User: The target is a DUF697 domain-containing protein from Bacteroidales.

Target sequence: MSELNHLLHAAYELVQALDKMTDDSLPQEIADVVKLHAKLAVGSAWVPVPGADVAAGAVNIWTMYLRINGKIGMKLGESVLKTIASAVATNLASYAAVLAVGGALKFIPGIGSIGGAVVMSGALYAVTLASGYVYLRALTALLRKGGVVDGSKLKESVDDFMNNNRSEIKNFINAAKKDYKKEKN

Starting binder: MSKKTKIVLNKILKELDEFEEDYNEYDKRIDNGEKDDDTKDLARKLKKSFKKLMGYMYILAKLLKFDEKQQ

Co-folded model of the target and the binder:
């Protein structure tokens, strides 16, 4: 609950930084994109399909960033966002004790219990949710510095945010894993 | 990015938009306590859409690796 509120607040801050507050629904629309992709990451952990780890990893995060940018009307190159998504996935995987392989996040083979599968699903949920949070915070920070938004500057802002806010990101991920265990339904 | 890779990416983005719409309707029905046949049909549609998405994402990942090898 508090992490979803932090995500919505980050979306609010971004919309404010874009001077788009006249669209009252936009912050929630952005947060909803992130929440859906976090749920997709969970679903991929339960589907016995080759490449499910790819869908739960950097490709899922990449398409999340593309859809966020679609909501806010920002046009950045698809390849640059793929690079950013891969960097975020790689960096955040260590916080959640998941394996990042070739830009994909996957469960380590041999978790033999339903309890183990739930823990790994929570890790994928949390990493994906945090990946959206990091992106919103880094983009807001770049906009508030008054710089021109381009792919190189955004990559730098994302890297800087992850390097300078490691404890905050770790706390976000741990709280999101706890919130996942309280899943509605 | 190759032409085929872009086509698959666009299919994923379109399917994600449709999945989100269907998921929001399903979530609303569940919150309202609906368990009728229409809600069950929507759940089946979501499962099919999800499997399609995973297949497309798998294909996209393979196409991205192939594009890298063609440099």
């Amino acid at each position: 609950m508090s992490e979803l509120n932090h995500l919505l607040h980050a979306a609010y801050e971004l919309v404010q930084a874009l001077d788009k507050m006249t669209d009252d629904s936009l912050p929630q629309e952005i947060a909803d994109v992130v929440k859906l992709h976090a749920k997709l990451a969970v679903g991929s952990a339960w589907v016995p399909v080759p490449g499910a780890d790819v869908a739960a990893g950097a490709v899922n995060i990449w398409t999340m960033y593309l859809r966020i940018n679609g909501k806010i009307g920002m046009k950045l190159g698809e390849s640059v966002l793929k690079t950013i998504a891969s960097a975020v996935a790689t960096n955040l995987a260590s916080y959640a004790a998941v394996l990042a392989v070739g830009g994909a996040l996957k469960f380590i083979p041999g978790i033999g219990s339903i309890g183990g599968a739930v823990v790994m699903s929570g890790a994928l949920y949390a990493v994906t949710l945090a990946s959206g949070y990091v992106y919103l915070r880094a983009l807001t920070a770049l906009l508030r510095k008054g710089g021109v938004v381009d792919g190189s500057k955004l990559k730098e802002s994302v890297d800087d945010f992850m390097n300078n806010n490691r404890s905050e990101i770790k706390n976000f991920i741990n709280a999101a894993k706890k919130d996942y265990k309280k899943e509605k339904n | 990015m190759s032409k085929k890779t872009k086509i698959v990416l666009n299919k994923i983005l379109k399917e994600l938009d449709e999945f989100e719409e269907d998921y929001n309707e399903y979530d609303k029905r569940i919150d309202n306590g609906e368990k009728d046949d229409d809600t069950k049909d929507l759940a089946r549609k979501l499962k099919k859409s999800f499997k399609k998405l995973m297949g497309y994402m798998y294909i996209l990942a393979k196409l991205l690796k192939f594009d890298e090898k063609q440099q």

All structures and binding effects here are computed, not measured.

Does E20N leave the binder binding better or worse than the starting design?

Reply: Better, by prediction. In the binder's first helix, E20 lies against the target's L36 and forms a salt bridge with its R67. Neutral N20 keeps only the L36 contact, but the binder shifts: its N24 hydrogen-bonds to the target's K39, and its L53 reaches the target's L40. The new seating may outweigh the lost charge pair. This mutant becomes the incumbent.

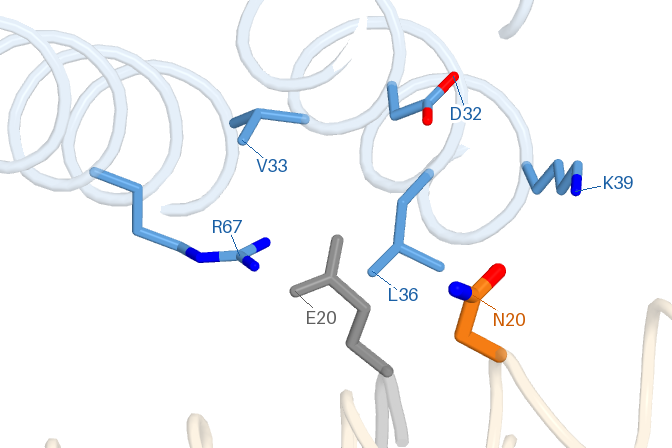
E20N near target residues D32, L36 and R67, with the old side chain gray, the new one orange and the target's residues blue. In every panel, a dashed line is a polar contact in that particular model; the discussion ignores those that don't recur across predictions.

User: Is the L53V/F66L mutant going to bind worse?

Reply: Yes, far worse in the prediction. Both swaps are in the second helix. V53 still touches the target's L40, but where F66 lies against the target's A58, V59, W62 and K82, L66 finds no lasting contact. Losing the ring may be the cost, though neither swap is tested alone.

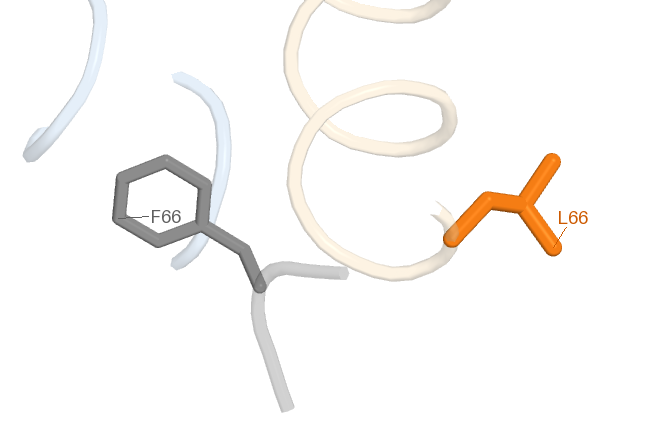
F66L, with the old binder laid onto the new pose and no target residue close enough to draw.

User: Does the L64V mutant lose or gain affinity?

Reply: It loses a great deal of predicted affinity. L64, late in the second helix, touches the target's W62 and makes a backbone hydrogen bond with its K82. V64 touches both without that bond, and the binder moves, breaking N24's bond to the target's K39. In this setting, the shorter side chain seems to unsettle the fit.

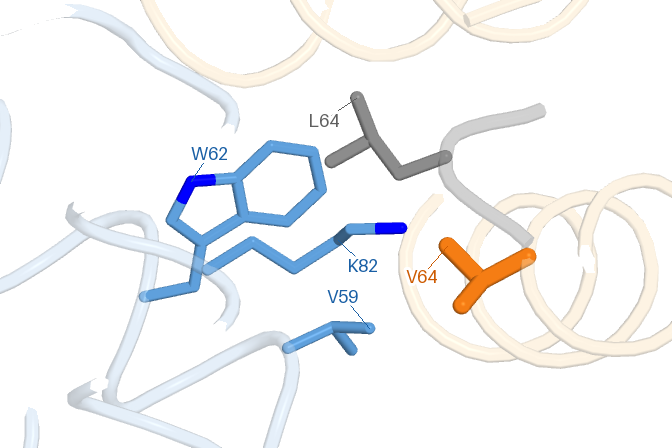
L64V beside target residues V59, W62 and K82.

User: Does L16M/M57H push affinity up or down?

Reply: Far down, as modelled. In the first helix, M16 extends leucine's contact with the target's L36 to H37 and L40. In the second, H57 meets the target's V59 and N60 just as methionine does. The contacts don't explain the drop.

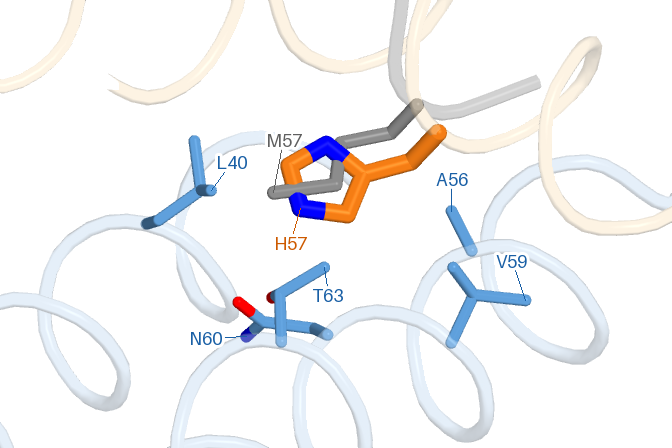
M57H near target residues L40, V59 and N60.

User: What does F19Y/M57N/L64V do to the strength of the complex?

Reply: It is predicted to weaken it greatly. The incumbent's F19 rests on the target's L36 and K39, M57 on its V59 and N60, and L64 on its W62. The mutant has no reliable placement, so there are no new contacts to compare.

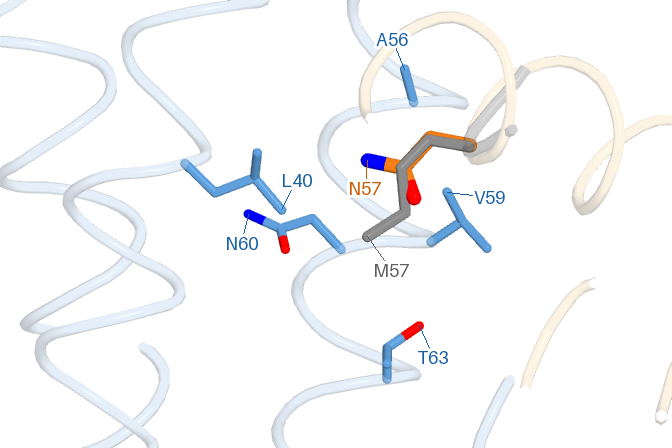
M57N on the incumbent's pose, near target residues L40, V59 and N60.

User: Is binding better or worse with L53F/M57L/A61L?

Reply: Much worse, computationally, with no dependable binding arrangement. The incumbent's L53 touches the target's L40, while M57 and A61 meet its V59. Enlarging positions 53 and 61 might crowd this face of the second helix.

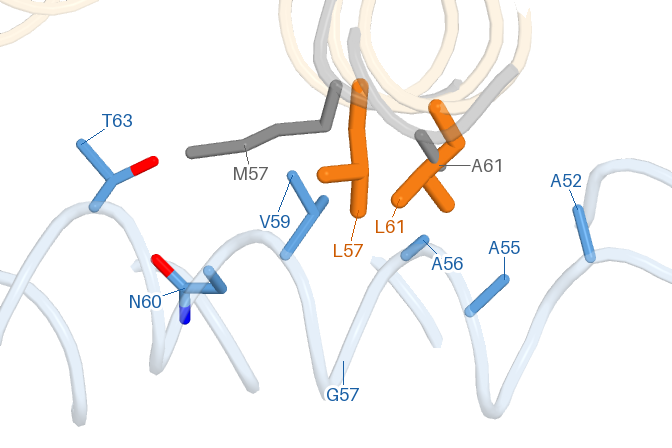
M57L and A61L on the incumbent's pose, near target residues A56, V59 and N60.

User: Will the F19Y/L64V mutant bind worse?

Reply: No, it is predicted to bind better. Y19 keeps the target's L36 but leaves K39, and V64 moves from the target's W62 to V59. The binder reseats, pairing its K6 with the target's E78 and bringing its L9 and L13 onto the target's W62 and T63. Since L64V alone fares badly, tyrosine's added hydroxyl evidently matters alongside it, perhaps by favoring this pose. This is the new incumbent.

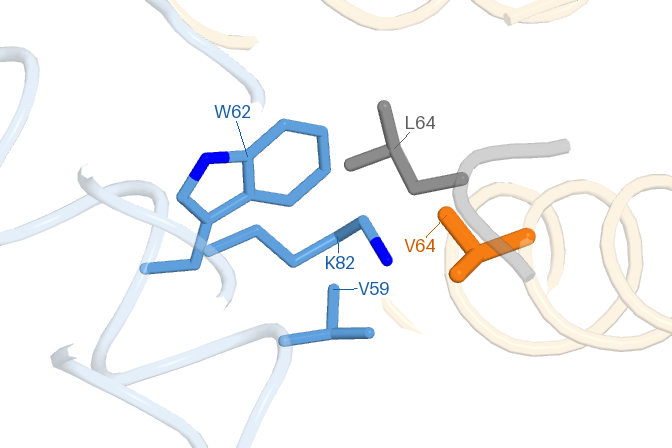
L64V among target residues V59, W62 and K82.

User: Is affinity lost or gained with D17W/N20I?

Reply: Predicted affinity is lost, heavily, and the pose is uncertain. The incumbent's D17 forms a salt bridge with the target's R67, and N20 now hydrogen-bonds to both R67 and the target's D32 backbone. Hydrophobic replacements cannot supply those bonds, which plausibly explains the loss.

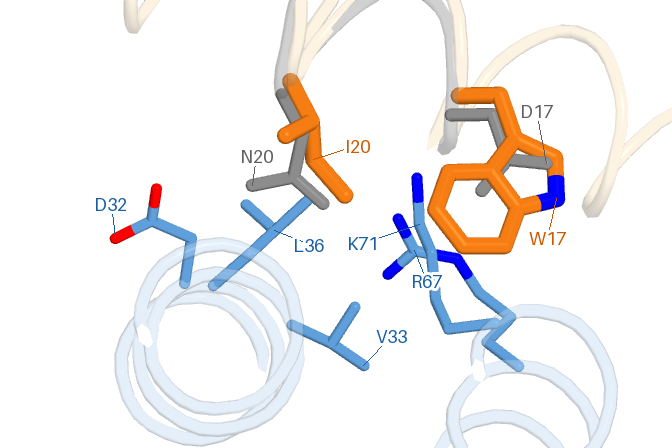
N20I and D17W on the incumbent's pose, near target residues D32, L36 and R67.

User: Which way does N20K/F50S/L60V move affinity?

Reply: Sharply down in the prediction, with no trustworthy pose. Lysine would put a positive charge near the target's R67, serine removes the ring covering its L36, K39 and L40, and valine shortens a side chain touching its V59. Any of these could contribute.

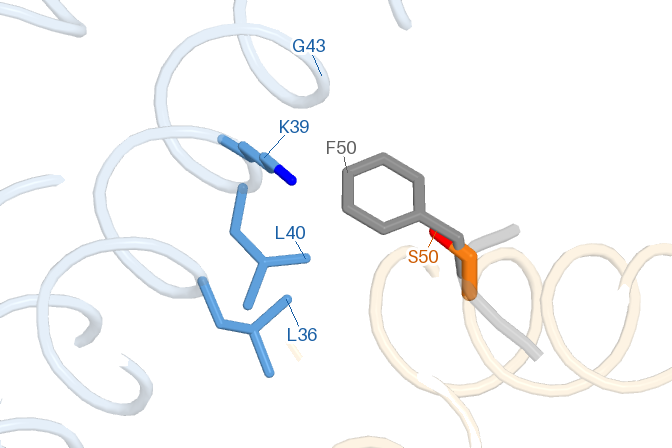
F50S on the incumbent's pose, near target residues L36, K39 and L40.

User: How does Y58K/V64L/E68K affect the strength of the complex?

Reply: It greatly weakens the modelled complex. Y58 lies against the target's loop residue V49, whereas K58 only grazes its G51 and A55. Reversing the charge at 68 removes a salt bridge to the target's K82. L64 returns to the target's W62 and K82 as the pose shifts, but that apparently cannot compensate.

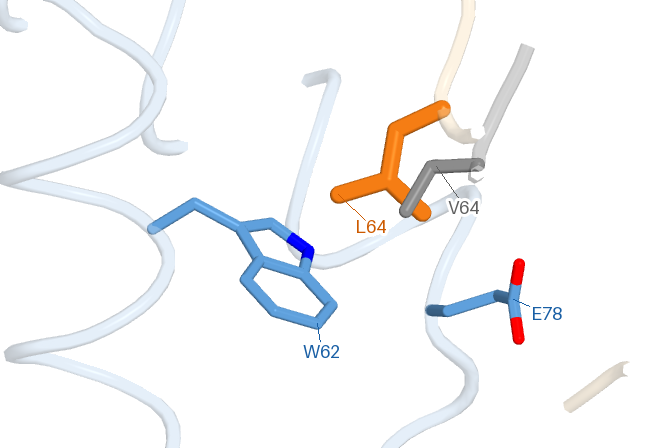
V64L near target residues W62 and E78, with the old binder laid onto the new pose.

User: With L16I/V64E, does the binder hold the target better or worse than the incumbent does?

Reply: Far worse, by prediction, and the mutant cannot be placed with confidence. The incumbent's L16 nestles against the target's L36, H37 and R67, with a backbone hydrogen bond to R67. Isoleucine's different branching may fit poorly there, while glutamate brings a charge toward the target's nonpolar V59.

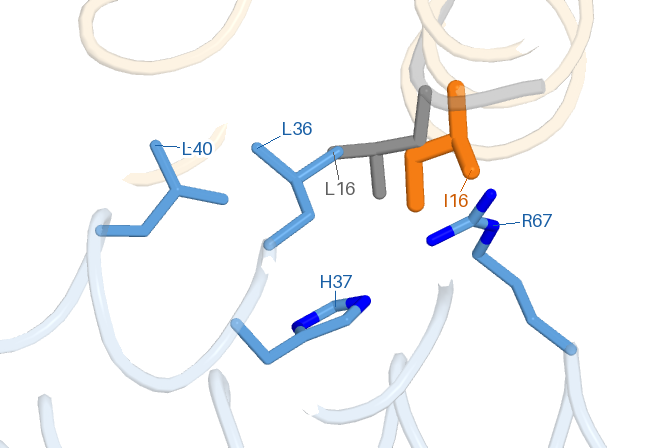
L16I on the incumbent's pose, near target residues L36, H37 and R67.

User: Is the M57S/K62L mutant going to bind worse?

Reply: Yes, much worse as computed, and its pose is unreliable. Serine may be too short to replace M57 against the target's V59 and N60. The binder's K62, also in the second helix, has no stable target contact, so its part is unclear.

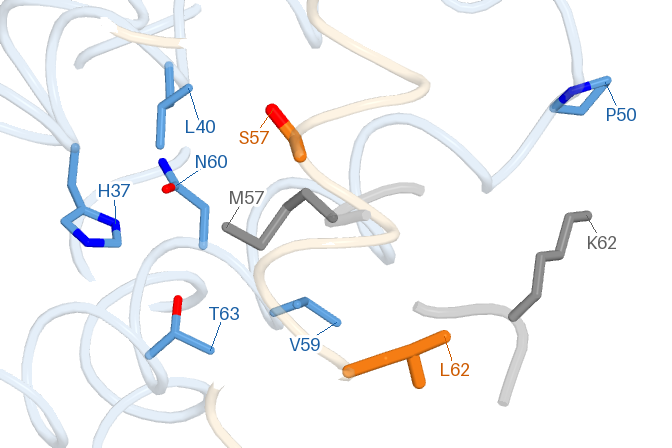
M57S and K62L, with target residues including L40, V59 and N60.

User: Does the V64I mutant lose or gain affinity?

Reply: It loses substantially in the prediction. The larger I64 touches the target's W62 instead of V59. The binder's A61 leaves the target's A56, and L16 loses its backbone bond to the target's R67. This arrangement seems to have little room for an extra carbon.

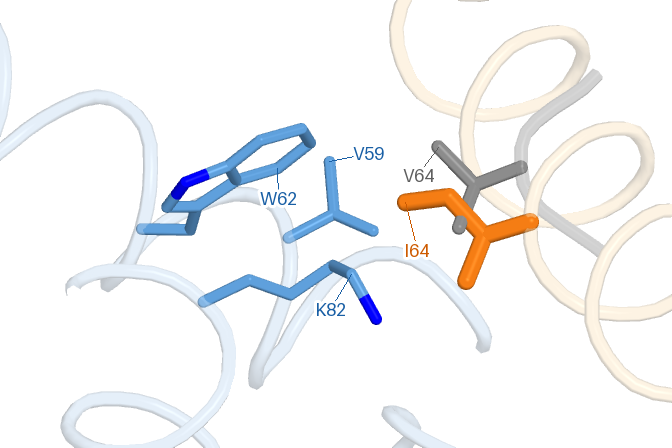
V64I beside target residues V59, W62 and K82.

User: Does D17N/K62L send affinity up or down?

Reply: Far down, computationally, with no convincing pose. Asparagine resembles D17 in shape but lacks the charge for its salt bridge to the target's R67. That may matter, but K62L appears in the poorly ranked M57S/K62L mutant too, so it could be responsible.

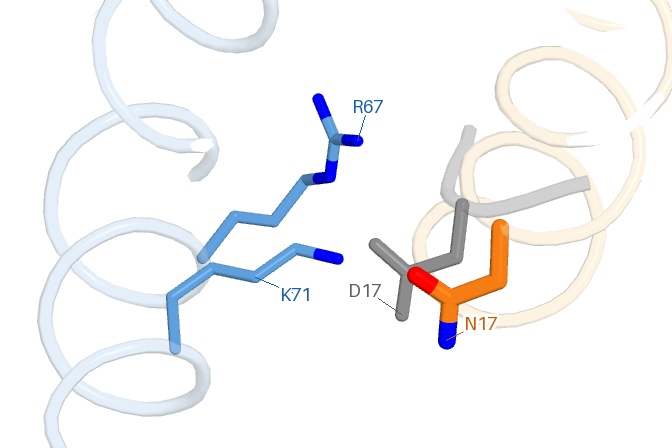
D17N on the incumbent's pose, near target residues R67 and K71.

User: What does L13I do to the complex's strength?

Reply: It is expected to weaken it greatly. In the first helix, L13 fits against the target's T63, L66 and R67, while I13 holds no lasting contact. The binder shifts, and its K6 parts from the target's E78. The side chains are isomers, so shape is the likely cause.

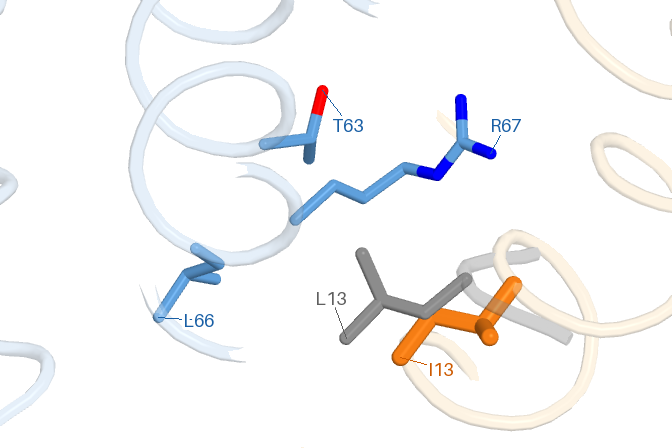
L13I beside target residues T63, L66 and R67.

User: Does F50W/M57H leave the binder binding better or worse?

Reply: Much worse, as predicted, and no pose is dependable. Tryptophan may be too bulky for F50's place against the target's L36, K39 and L40. Histidine at 57, where methionine meets the target's V59 and N60, is also suspect, since L16M/M57H fares badly too.

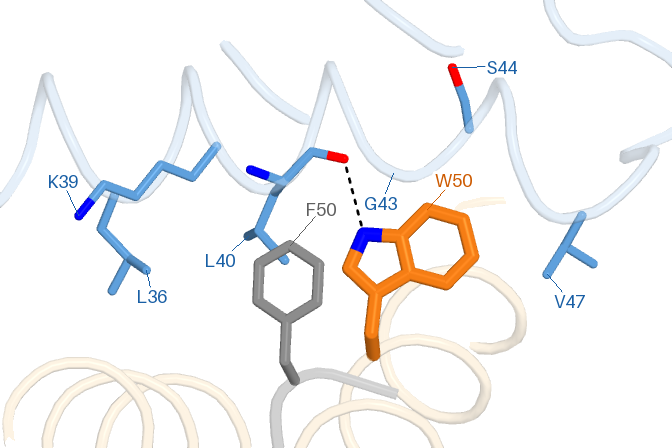
F50W near target residues L36, K39 and L40.

User: Will the F50M mutant bind worse?

Reply: Yes, far worse in the model. M50 keeps the target's L40 and reaches G43, but leaves L36 and K39. The pose shifts, pulling the binder's L13 off the target's T63 and L66. A flexible chain apparently cannot stand in for phenylalanine's flat ring.

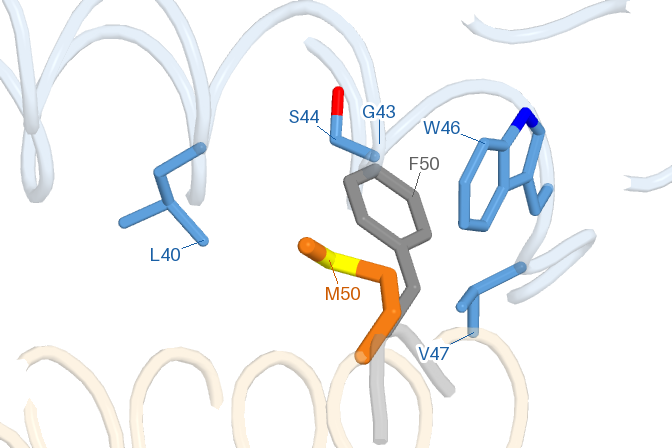
F50M near target residues L40, G43 and S44, with the old binder laid onto the new pose.

User: Does the I12L/G55S/M57N mutant lose or gain affinity?

Reply: It gains predicted affinity. N57 trades methionine's contacts with the target's V59 and N60 for contact with L40 and a hydrogen bond to S44. The binder's M54 also reaches the target's L40. In the first helix, L12 brushes the target's T63, where I12 has no steady contact. Position 55 has none before or after, though serine may steady the second helix better than glycine.

Adding M57N without these partners, in F19Y/M57N/L64V, fares badly, so it cannot take the credit alone. The whole set is carried forward.

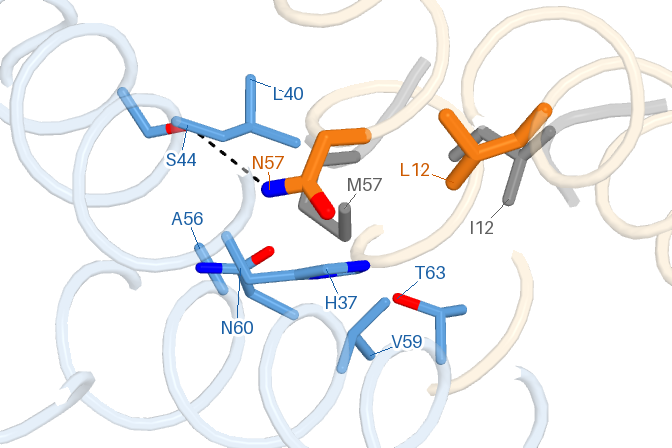
M57N and I12L near target residues L40, S44, V59 and T63.

User: Which design is best overall?

Reply: That mutant, which carries I12L/F19Y/E20N/G55S/M57N/L64V relative to the start. It is predicted to bind far better than the starting design, with a confidently modelled interface.

Final binder: MSKKTKIVLNKLLKELDEYNEDYNEYDKRIDNGEKDDDTKDLARKLKKSFKKLMSYNYILAKLVKFDEKQQ

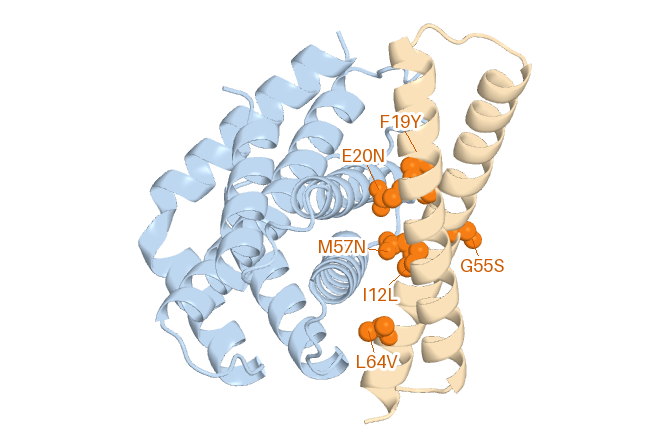
The whole final complex, with the target pale blue, the binder pale orange and side chains that differ from the start as orange spheres.

User: What does this target want from a binder?

Reply: The predictions favor closely fitted nonpolar side chains on both helices, edged by polar bonds. In the first helix, they favor leucine at 9, 13 and 16, spanning the target's W62, T63, L66, R67, L36 and H37. They also favor D17 and a neutral N20 bonding to the target's R67, and Y19 against its L36.

In the second helix, they favor phenylalanine at 50 and methionine at 54 on the target's L40, tyrosine at 58 against its V47 and V49, and L60, a small A61 and V64 around its V59. Asparagine at 57 bonds to the target's S44, and an acidic 68 pairs with its K82. Some preferences depend on context: V64 is favored alongside Y19, and N57 alongside L12 and S55.

The clearest swaps to avoid are L13I, F50M and V64I, each predicted to be very costly alone despite looking conservative. Combined swaps also argue, less directly, against removing the polar groups at 17 and 20, reversing the charge at 68, or adding bulk at 53 and 61.